# Side-chain swaps in an antibody against a fungal acyl carrier protein

The antibody Fv covered a mostly helical surface of a putative mitochondrial acyl carrier protein from Ascomycota. This surface combined acidic and basic side chains with threonine-rich loops.

Target sequence: MLSRFSSQLRFISAVRPVIPKFQPLRFYSVARPDAEKRILKVVSSFDKIQDPKKVTPTSTFANDLGLDSLDAVEVVMAIEEEFSIQIPDKDADEITSVGDAISYITKNPEAK

Starting Fv: VH: EVQLQQSGPELVKPGASVKISCKASGYTLTILSVNWMKQSPEKSLEWIGEIVSFNQAETDNQKFKAKATLTVDKSSSTAYMQLKSLTSEDSAVYYCARLNPPYWGQGTSVTVSS VL: DIVLTQSPASLAVSLGQRATISCRASESLEFDDVSYLQWYQQKPGQPPKVLIYAASNLVSGVPARFSGSGSGTDFSLNIHPVEEDDIAMYFCQQRFSDPLTFGGGTKLEIK

In silico complex, binder last:
Amino acid sequence: MLSRFSSQLRFISAVRPVIPKFQPLRFYSVARPDAEKRILKVVSSFDKIQDPKKVTPTSTFANDLGLDSLDAVEVVMAIEEEFSIQIPDKDADEITSVGDAISYITKNPEAK
Amino acid sequence: EVQLQQSGPELVKPGASVKISCKASGYTLTILSVNWMKQSPEKSLEWIGEIVSFNQAETDNQKFKAKATLTVDKSSSTAYMQLKSLTSEDSAVYYCARLNPPYWGQGTSVTVSS
Amino acid sequence: DIVLTQSPASLAVSLGQRATISCRASESLEFDDVSYLQWYQQKPGQPPKVLIYAASNLVSGVPARFSGSGSGTDFSLNIHPVEEDDIAMYFCQQRFSDPLTFGGGTKLEIK
């Protein structure tokens, strides 16, 4: 499927709607630039961040931003709220950097 | 500090398959996201795909979809790429990498010869 | 797919002078005033190393003689003053959309 919806295949004219089924690869996930921008804003706005300029796409929560484990949990919770998702604890433990968060969000089909 | 350690060089015959490993070590014992790149002898770089460990989701370059299969073993913090039906055009250096923060493995040379 | 065209393919520069490498994207790499373009340095036998992210932001630990500029579709990497340690291949890469793509590379030599 080349476009998301063709003019004739989208919700079919008037009589009976038909939803095009298609390709295994169509995920409605957040685009990389959008996820990055929103995550940078969430993290840089965290109250324990002394210098928002240190928040970059490559920043680690502990070593680069000085956040302890409780802080990291709170940051991950703020990310959950921003993207309207729930992150299981075992996955949340793997998110230790801004980059990890970006990867998680862009590959999570439920992120909004 | 995160380090990505790749398996050693491969010399194989046409038609064979190889499986390249990429093990994360250092502060992080798990790999959230791994990208794979091919670098041809003329030094061009091509992105093969990315696999994320939490749901085994992968995004690949359509060019490599039939050639490469990406997997992750979370318990060993190791990502794998299997290349199948090898031809001489698959001879290259293959890299695994995290791109944010940017850490690249040392590369795995694959040589396909008759 | 977004095509990145680098020029020149090869560049010879005297020590202490300026080297300028260009990267042109087939589509804009800009989202909300940020351009998603990175620059890499690769020395023989080594993996690529990131120098610059988001077109102009110098990675920590990279010498200040490296700088990046441009936005949208036209980008440049500048090295001034050029030193012997800068002999390498240089690549641009976009992280705006999948598939991720690289420029063809520019070989920098000292003449």

All structures and binding effects here were computed and would need confirming by experiment. HC and LC mark the antibody's heavy and light chains, each numbered sequentially; residues without a prefix belong to the target.

## Round 1: HC L32Y and HC E50W

HC L32, in CDR-H1, lay against D100, while HC E50, in CDR-H2, formed salt bridges with R32 and K107. Swapping both for aromatics was predicted to be highly damaging. The variant could not be placed reliably, so added bulk and lost charge pairing were only possible causes.

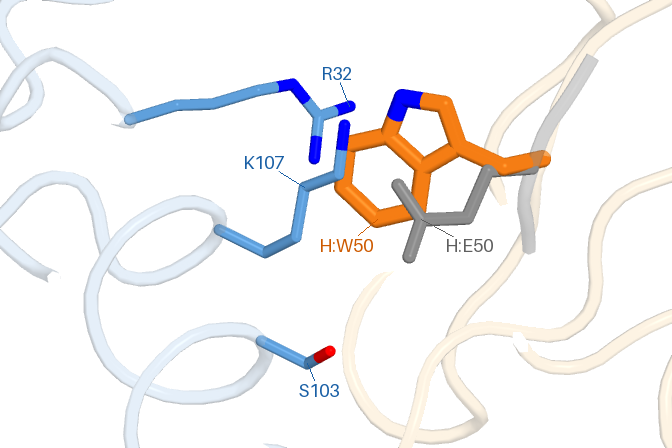
HC E50W laid onto the earlier pose near R32, S103 and K107, with the old side chain gray, the new one orange and target residues blue. Throughout, dashed lines are the polar contacts of just the one model drawn; the text follows the consensus of the predictions, so the two can differ.

## Round 2: HC R98K and LC R95Y

HC R98, in CDR-H3, paired with D100, and LC R95, in CDR-L3, sat near the like-charged R32. Predicted binding improved, and both swaps were kept. HC K98 retained the salt bridge, while LC Y95 grazed R32 and E36. HC L32 gained packing on E94, I95 and Y104, although HC E50 and HC T59 lost their bonds to K107. Relief of repulsion may have helped, but neither swap was tested alone.

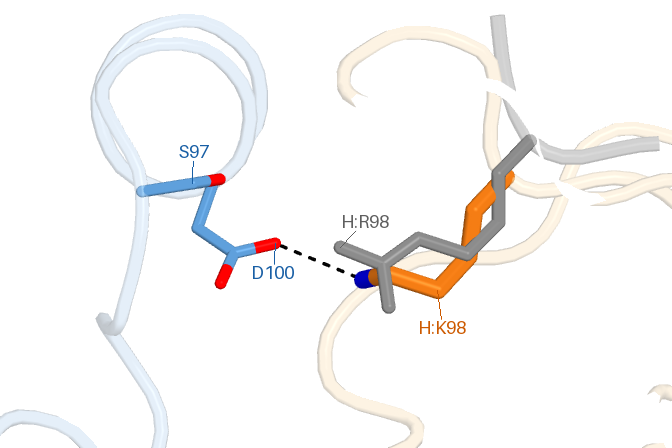
HC R98K with target S97 and D100.

## Round 3: LC Y53I and LC Y95F

The framework residue LC Y53 rested on P57, and LC Y95 brushed R32 and E36. The double swap scored far below the best design so far in the predictions. No dependable pose emerged, leaving the cause unresolved.

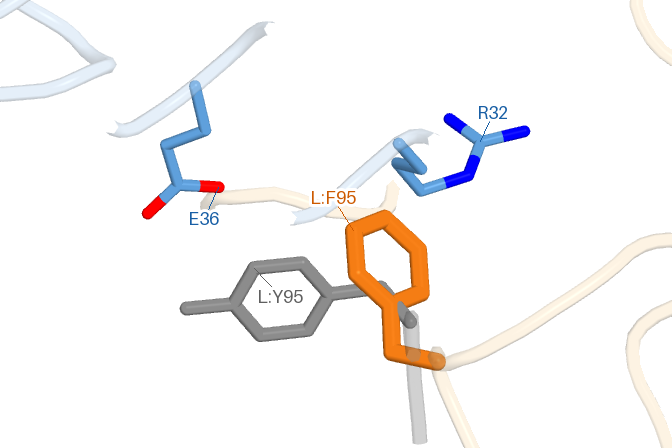
LC Y95F with target R32 and E36.

## Round 4: HC L32H and LC D98Q

HC L32 nestled against E94, I95, D100 and Y104, while LC D98 formed a salt bridge with R32. These swaps were predicted to be strongly deleterious. The binding arrangement became uncertain; losing either the leucine's nonpolar surface or the aspartate's charge could have contributed.

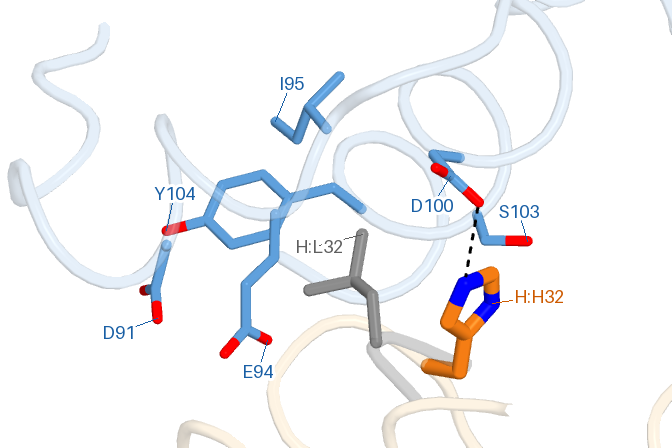
HC L32H with target E94, I95, D100 and Y104.

## Round 5: HC N100L and LC Y36F

HC N100, in CDR-H3, touched P57 and T58, and LC Y36, in CDR-L1, lay on P33 and E36. The pair was predicted to be beneficial and was carried forward. HC L100 contacted P57, HC P101 picked up T58, and LC F36 kept the tyrosine's partners. Less polar side chains plausibly suited these proline-containing patches, though the credit could not be divided.

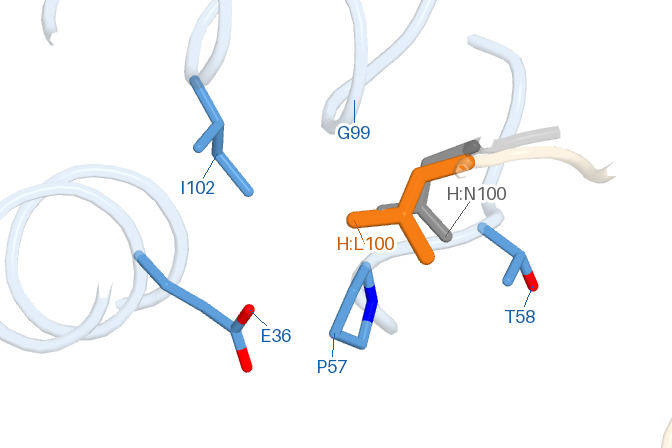
HC N100L with target P57, T58 and G99.

## Round 6: HC S33H

HC S33, in CDR-H1, made a hydrogen bond to S103. Histidine here was predicted to stabilize the complex and joined the best design so far. Its ring packed against D100 and Y104, which HC L32 released. The backbones of HC I31 and HC L32 now bonded to E94, replacing a bond from HC T30, and HC S53 bonded to D91. The polar ring probably fitted this acidic and aromatic site while reseating the neighboring loops.

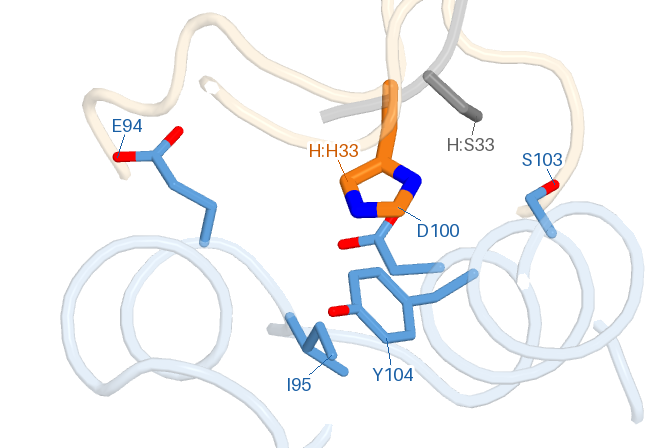
HC S33H with target D100, S103 and Y104.

## Round 7: HC H33S and HC L100N

HC H33 lay against D100 and Y104, while HC L100 now touched G99 and bonded to S97 through its backbone. Restoring the starting residues sharply reduced predicted binding. HC S33 regained S103 and HC N100 returned to P57 and T58, but the new bonds to E94 and D91 disappeared. This supported the view that histidine favored that network.

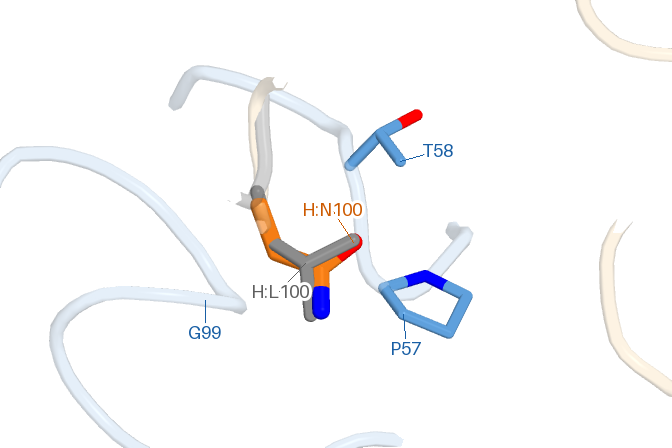
HC L100N with target P57, T58 and G99.

## Round 8: HC L100H and LC D32L

HC L100 sat by S97 and G99, and LC D32, in CDR-L1, formed a salt bridge with K37. The swaps were predicted to destabilize the complex severely. The Fv shifted, leaving HC H100 just reaching K112 and LC L32 without a stable partner. HC H33 also lost Y104, and LC D98 lost a salt bridge to K107. Either swap might have loosened the fit.

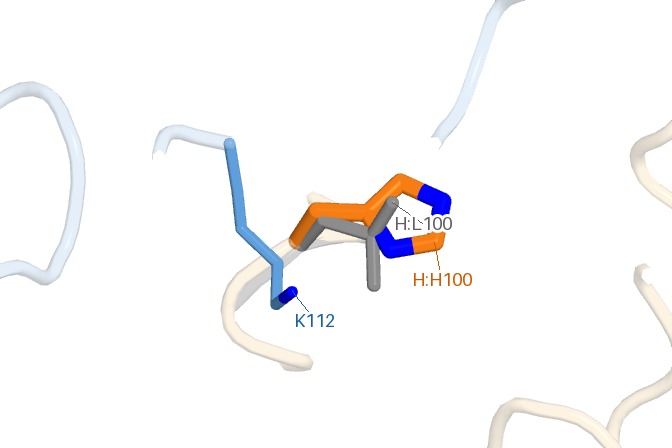
HC L100H with target K112, the old binder laid onto the new pose.

## Round 9: LC D32R

This swap reversed the charge of LC D32, the partner of K37. It was predicted to be very damaging. The arginine still lay against K37, putting positive beside positive. Attraction had probably become repulsion, consistent with the loss seen when leucine removed the same acid.

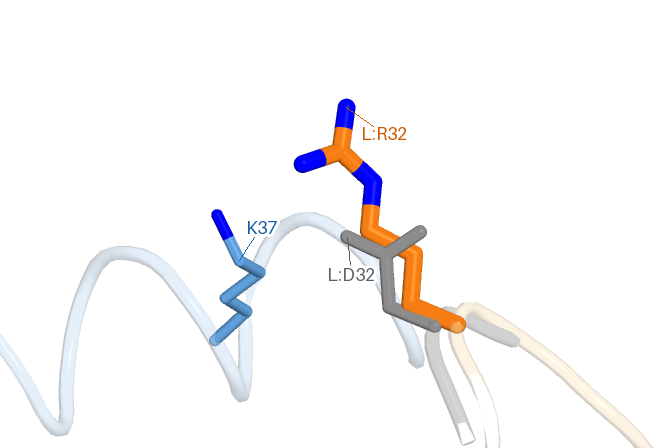
LC D32R with target K37.

## Round 10: HC L32I and HC H33L

HC L32 held E94 through packing and a backbone bond, and HC H33 contacted D100 and Y104. Predicted binding fell steeply. Yet HC I32 kept E94 and added D91, while HC L33 kept its partners and added S103. The contacts did not explain the loss, although leucine lacked histidine's polarity beside D100.

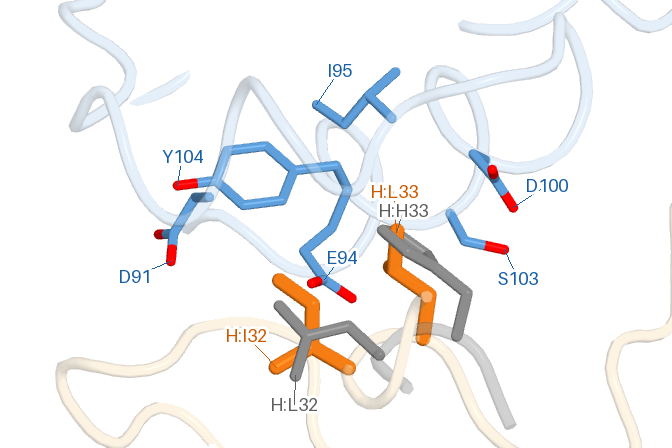
HC H33L and HC L32I with target D91, E94, D100, S103 and Y104.

## Round 11: HC I31G and LC F36I

HC I31 bonded to E94 through its backbone, while LC F36 covered P33 and E36. Together the swaps were predicted to be strongly deleterious. HC G31 kept its bond, but the pose moved, LC I36 contacted P57 instead, and HC L32 lost E94. Glycine's flexibility or the missing ring may have unsettled the interface.

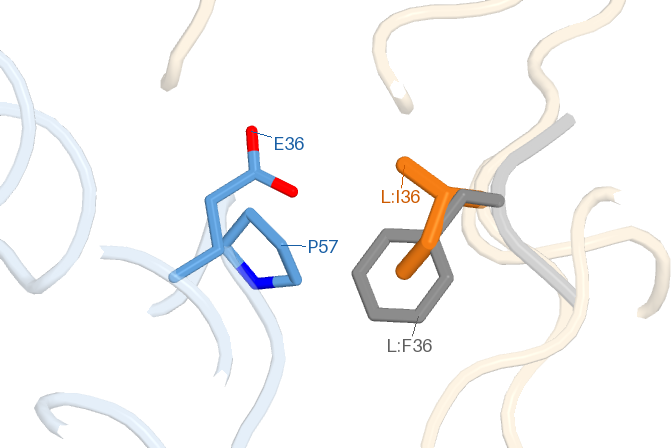
LC F36I with target E36 and P57, the old binder laid onto the new pose.

## Round 12: HC F54G and LC F36L

HC F54, in CDR-H2, lay across K90 and E94 with a backbone bond to D91; LC F36 rested on P33 and E36. In the predictions, this variant scored far below the best design so far. HC G54 retained only the backbone bond, and LC L36 scarcely reached E36. New contacts from HC H33 and HC K74 apparently could not replace the aromatic packing.

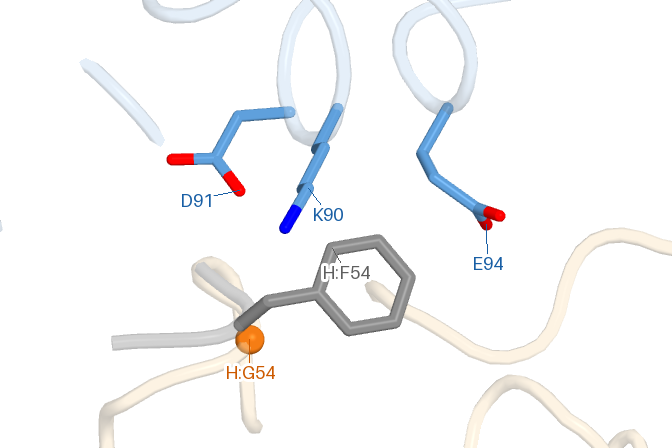
HC F54G with target K90, D91 and E94.

## Round 13: LC Y53N

LC Y53 now only skimmed T56 and P57. Asparagine here greatly reduced predicted binding. It lightly touched P57 and T58, but the Fv shifted and HC L32 lost its hold on E94. The tyrosine may have helped position the antibody, since its slight contacts could hardly account for the loss.

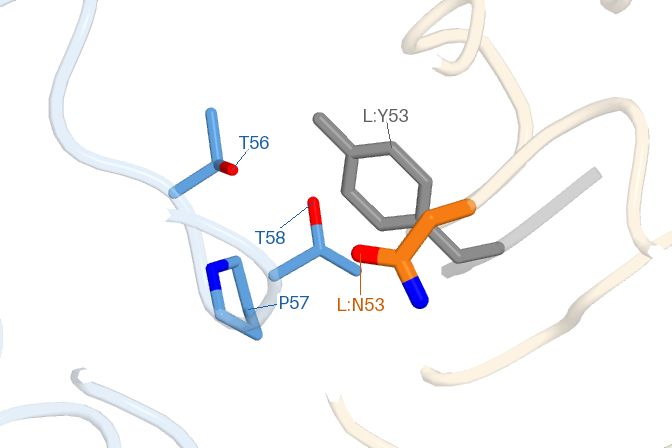
LC Y53N with target T56, P57 and T58.

## Round 14: HC H33Y and HC V52L

HC H33 touched D100 and Y104, and HC V52, in CDR-H2, lay along S103, Y104 and K107. Enlarging both was predicted to be highly damaging. Each kept its partners, and HC Y33 added E94 and S103, but the backbone bonds from HC I31 and HC L32 to E94 were lost. Extra bulk may have displaced CDR-H1.

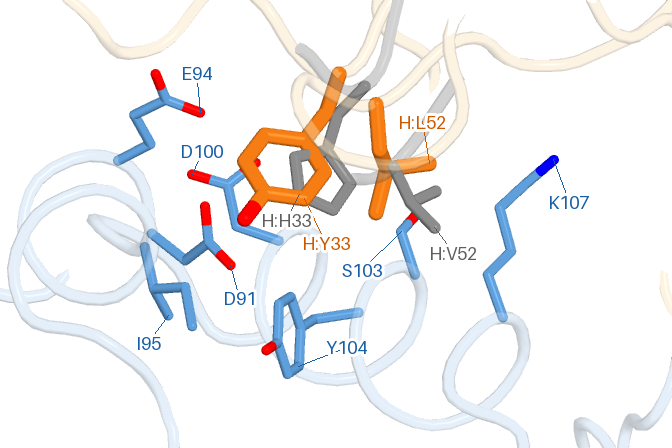
HC H33Y and HC V52L with target E94, D100, S103, Y104 and K107, the old binder laid onto the new pose.

## Round 15: LC Y53E

Glutamate replaced LC Y53 at its glancing contact with T56 and P57. The swap was predicted to destabilize the complex markedly. LC E53 gained packing and a hydrogen bond with T58, but the pose shifted, separating HC L32 from E94 and HC H33 from Y104. As with asparagine, removing the ring seemed to disturb the wider fit.

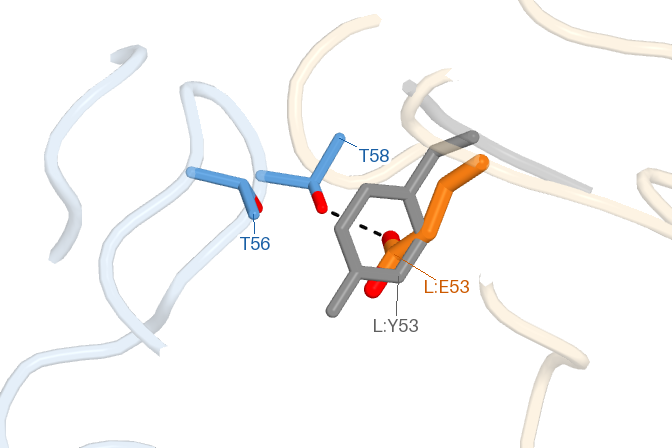
LC Y53E with target T56 and T58, the old binder laid onto the new pose.

## The overall best design

The round 6 design was best, carrying HC S33H, HC R98K, HC N100L, LC R95Y and LC Y36F. Its predicted binding was greatly improved over the start, and its interface was modelled with confidence.

Final Fv: VH: EVQLQQSGPELVKPGASVKISCKASGYTLTILHVNWMKQSPEKSLEWIGEIVSFNQAETDNQKFKAKATLTVDKSSSTAYMQLKSLTSEDSAVYYCAKLLPPYWGQGTSVTVSS VL: DIVLTQSPASLAVSLGQRATISCRASESLEFDDVSFLQWYQQKPGQPPKVLIYAASNLVSGVPARFSGSGSGTDFSLNIHPVEEDDIAMYFCQQYFSDPLTFGGGTKLEIK

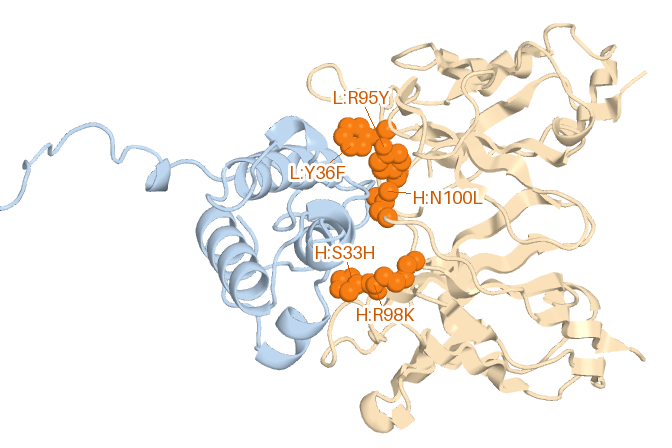
The final complex, with the target pale blue, the binder pale orange and side chains that differ from the start as orange spheres.

## What this target wants

The predictions favored complementary charges: an acid at LC 32 for K37, LC D98 for R32 and K107, and lysines at HC 74 and HC 98 for E94 and D100. Of these, only LC 32 was tested alone. They also favored histidine at HC 33 against D100 and Y104, with the HC 31 and HC 32 backbones bonded to E94, and tyrosine at LC 53 despite its sparse contacts.

Paired swaps gave less certain support for aromatics at HC 54 over K90 and E94 and at LC 36 over P33, leucines at HC 32 and HC 100, and a neutral residue at LC 95.

The predictions argued against placing positive charge beside K37, stripping those aromatic rings, or enlarging HC 33 and HC 52 together. Extra contacts were a poor guide, as several variants gained them while predicted binding fell.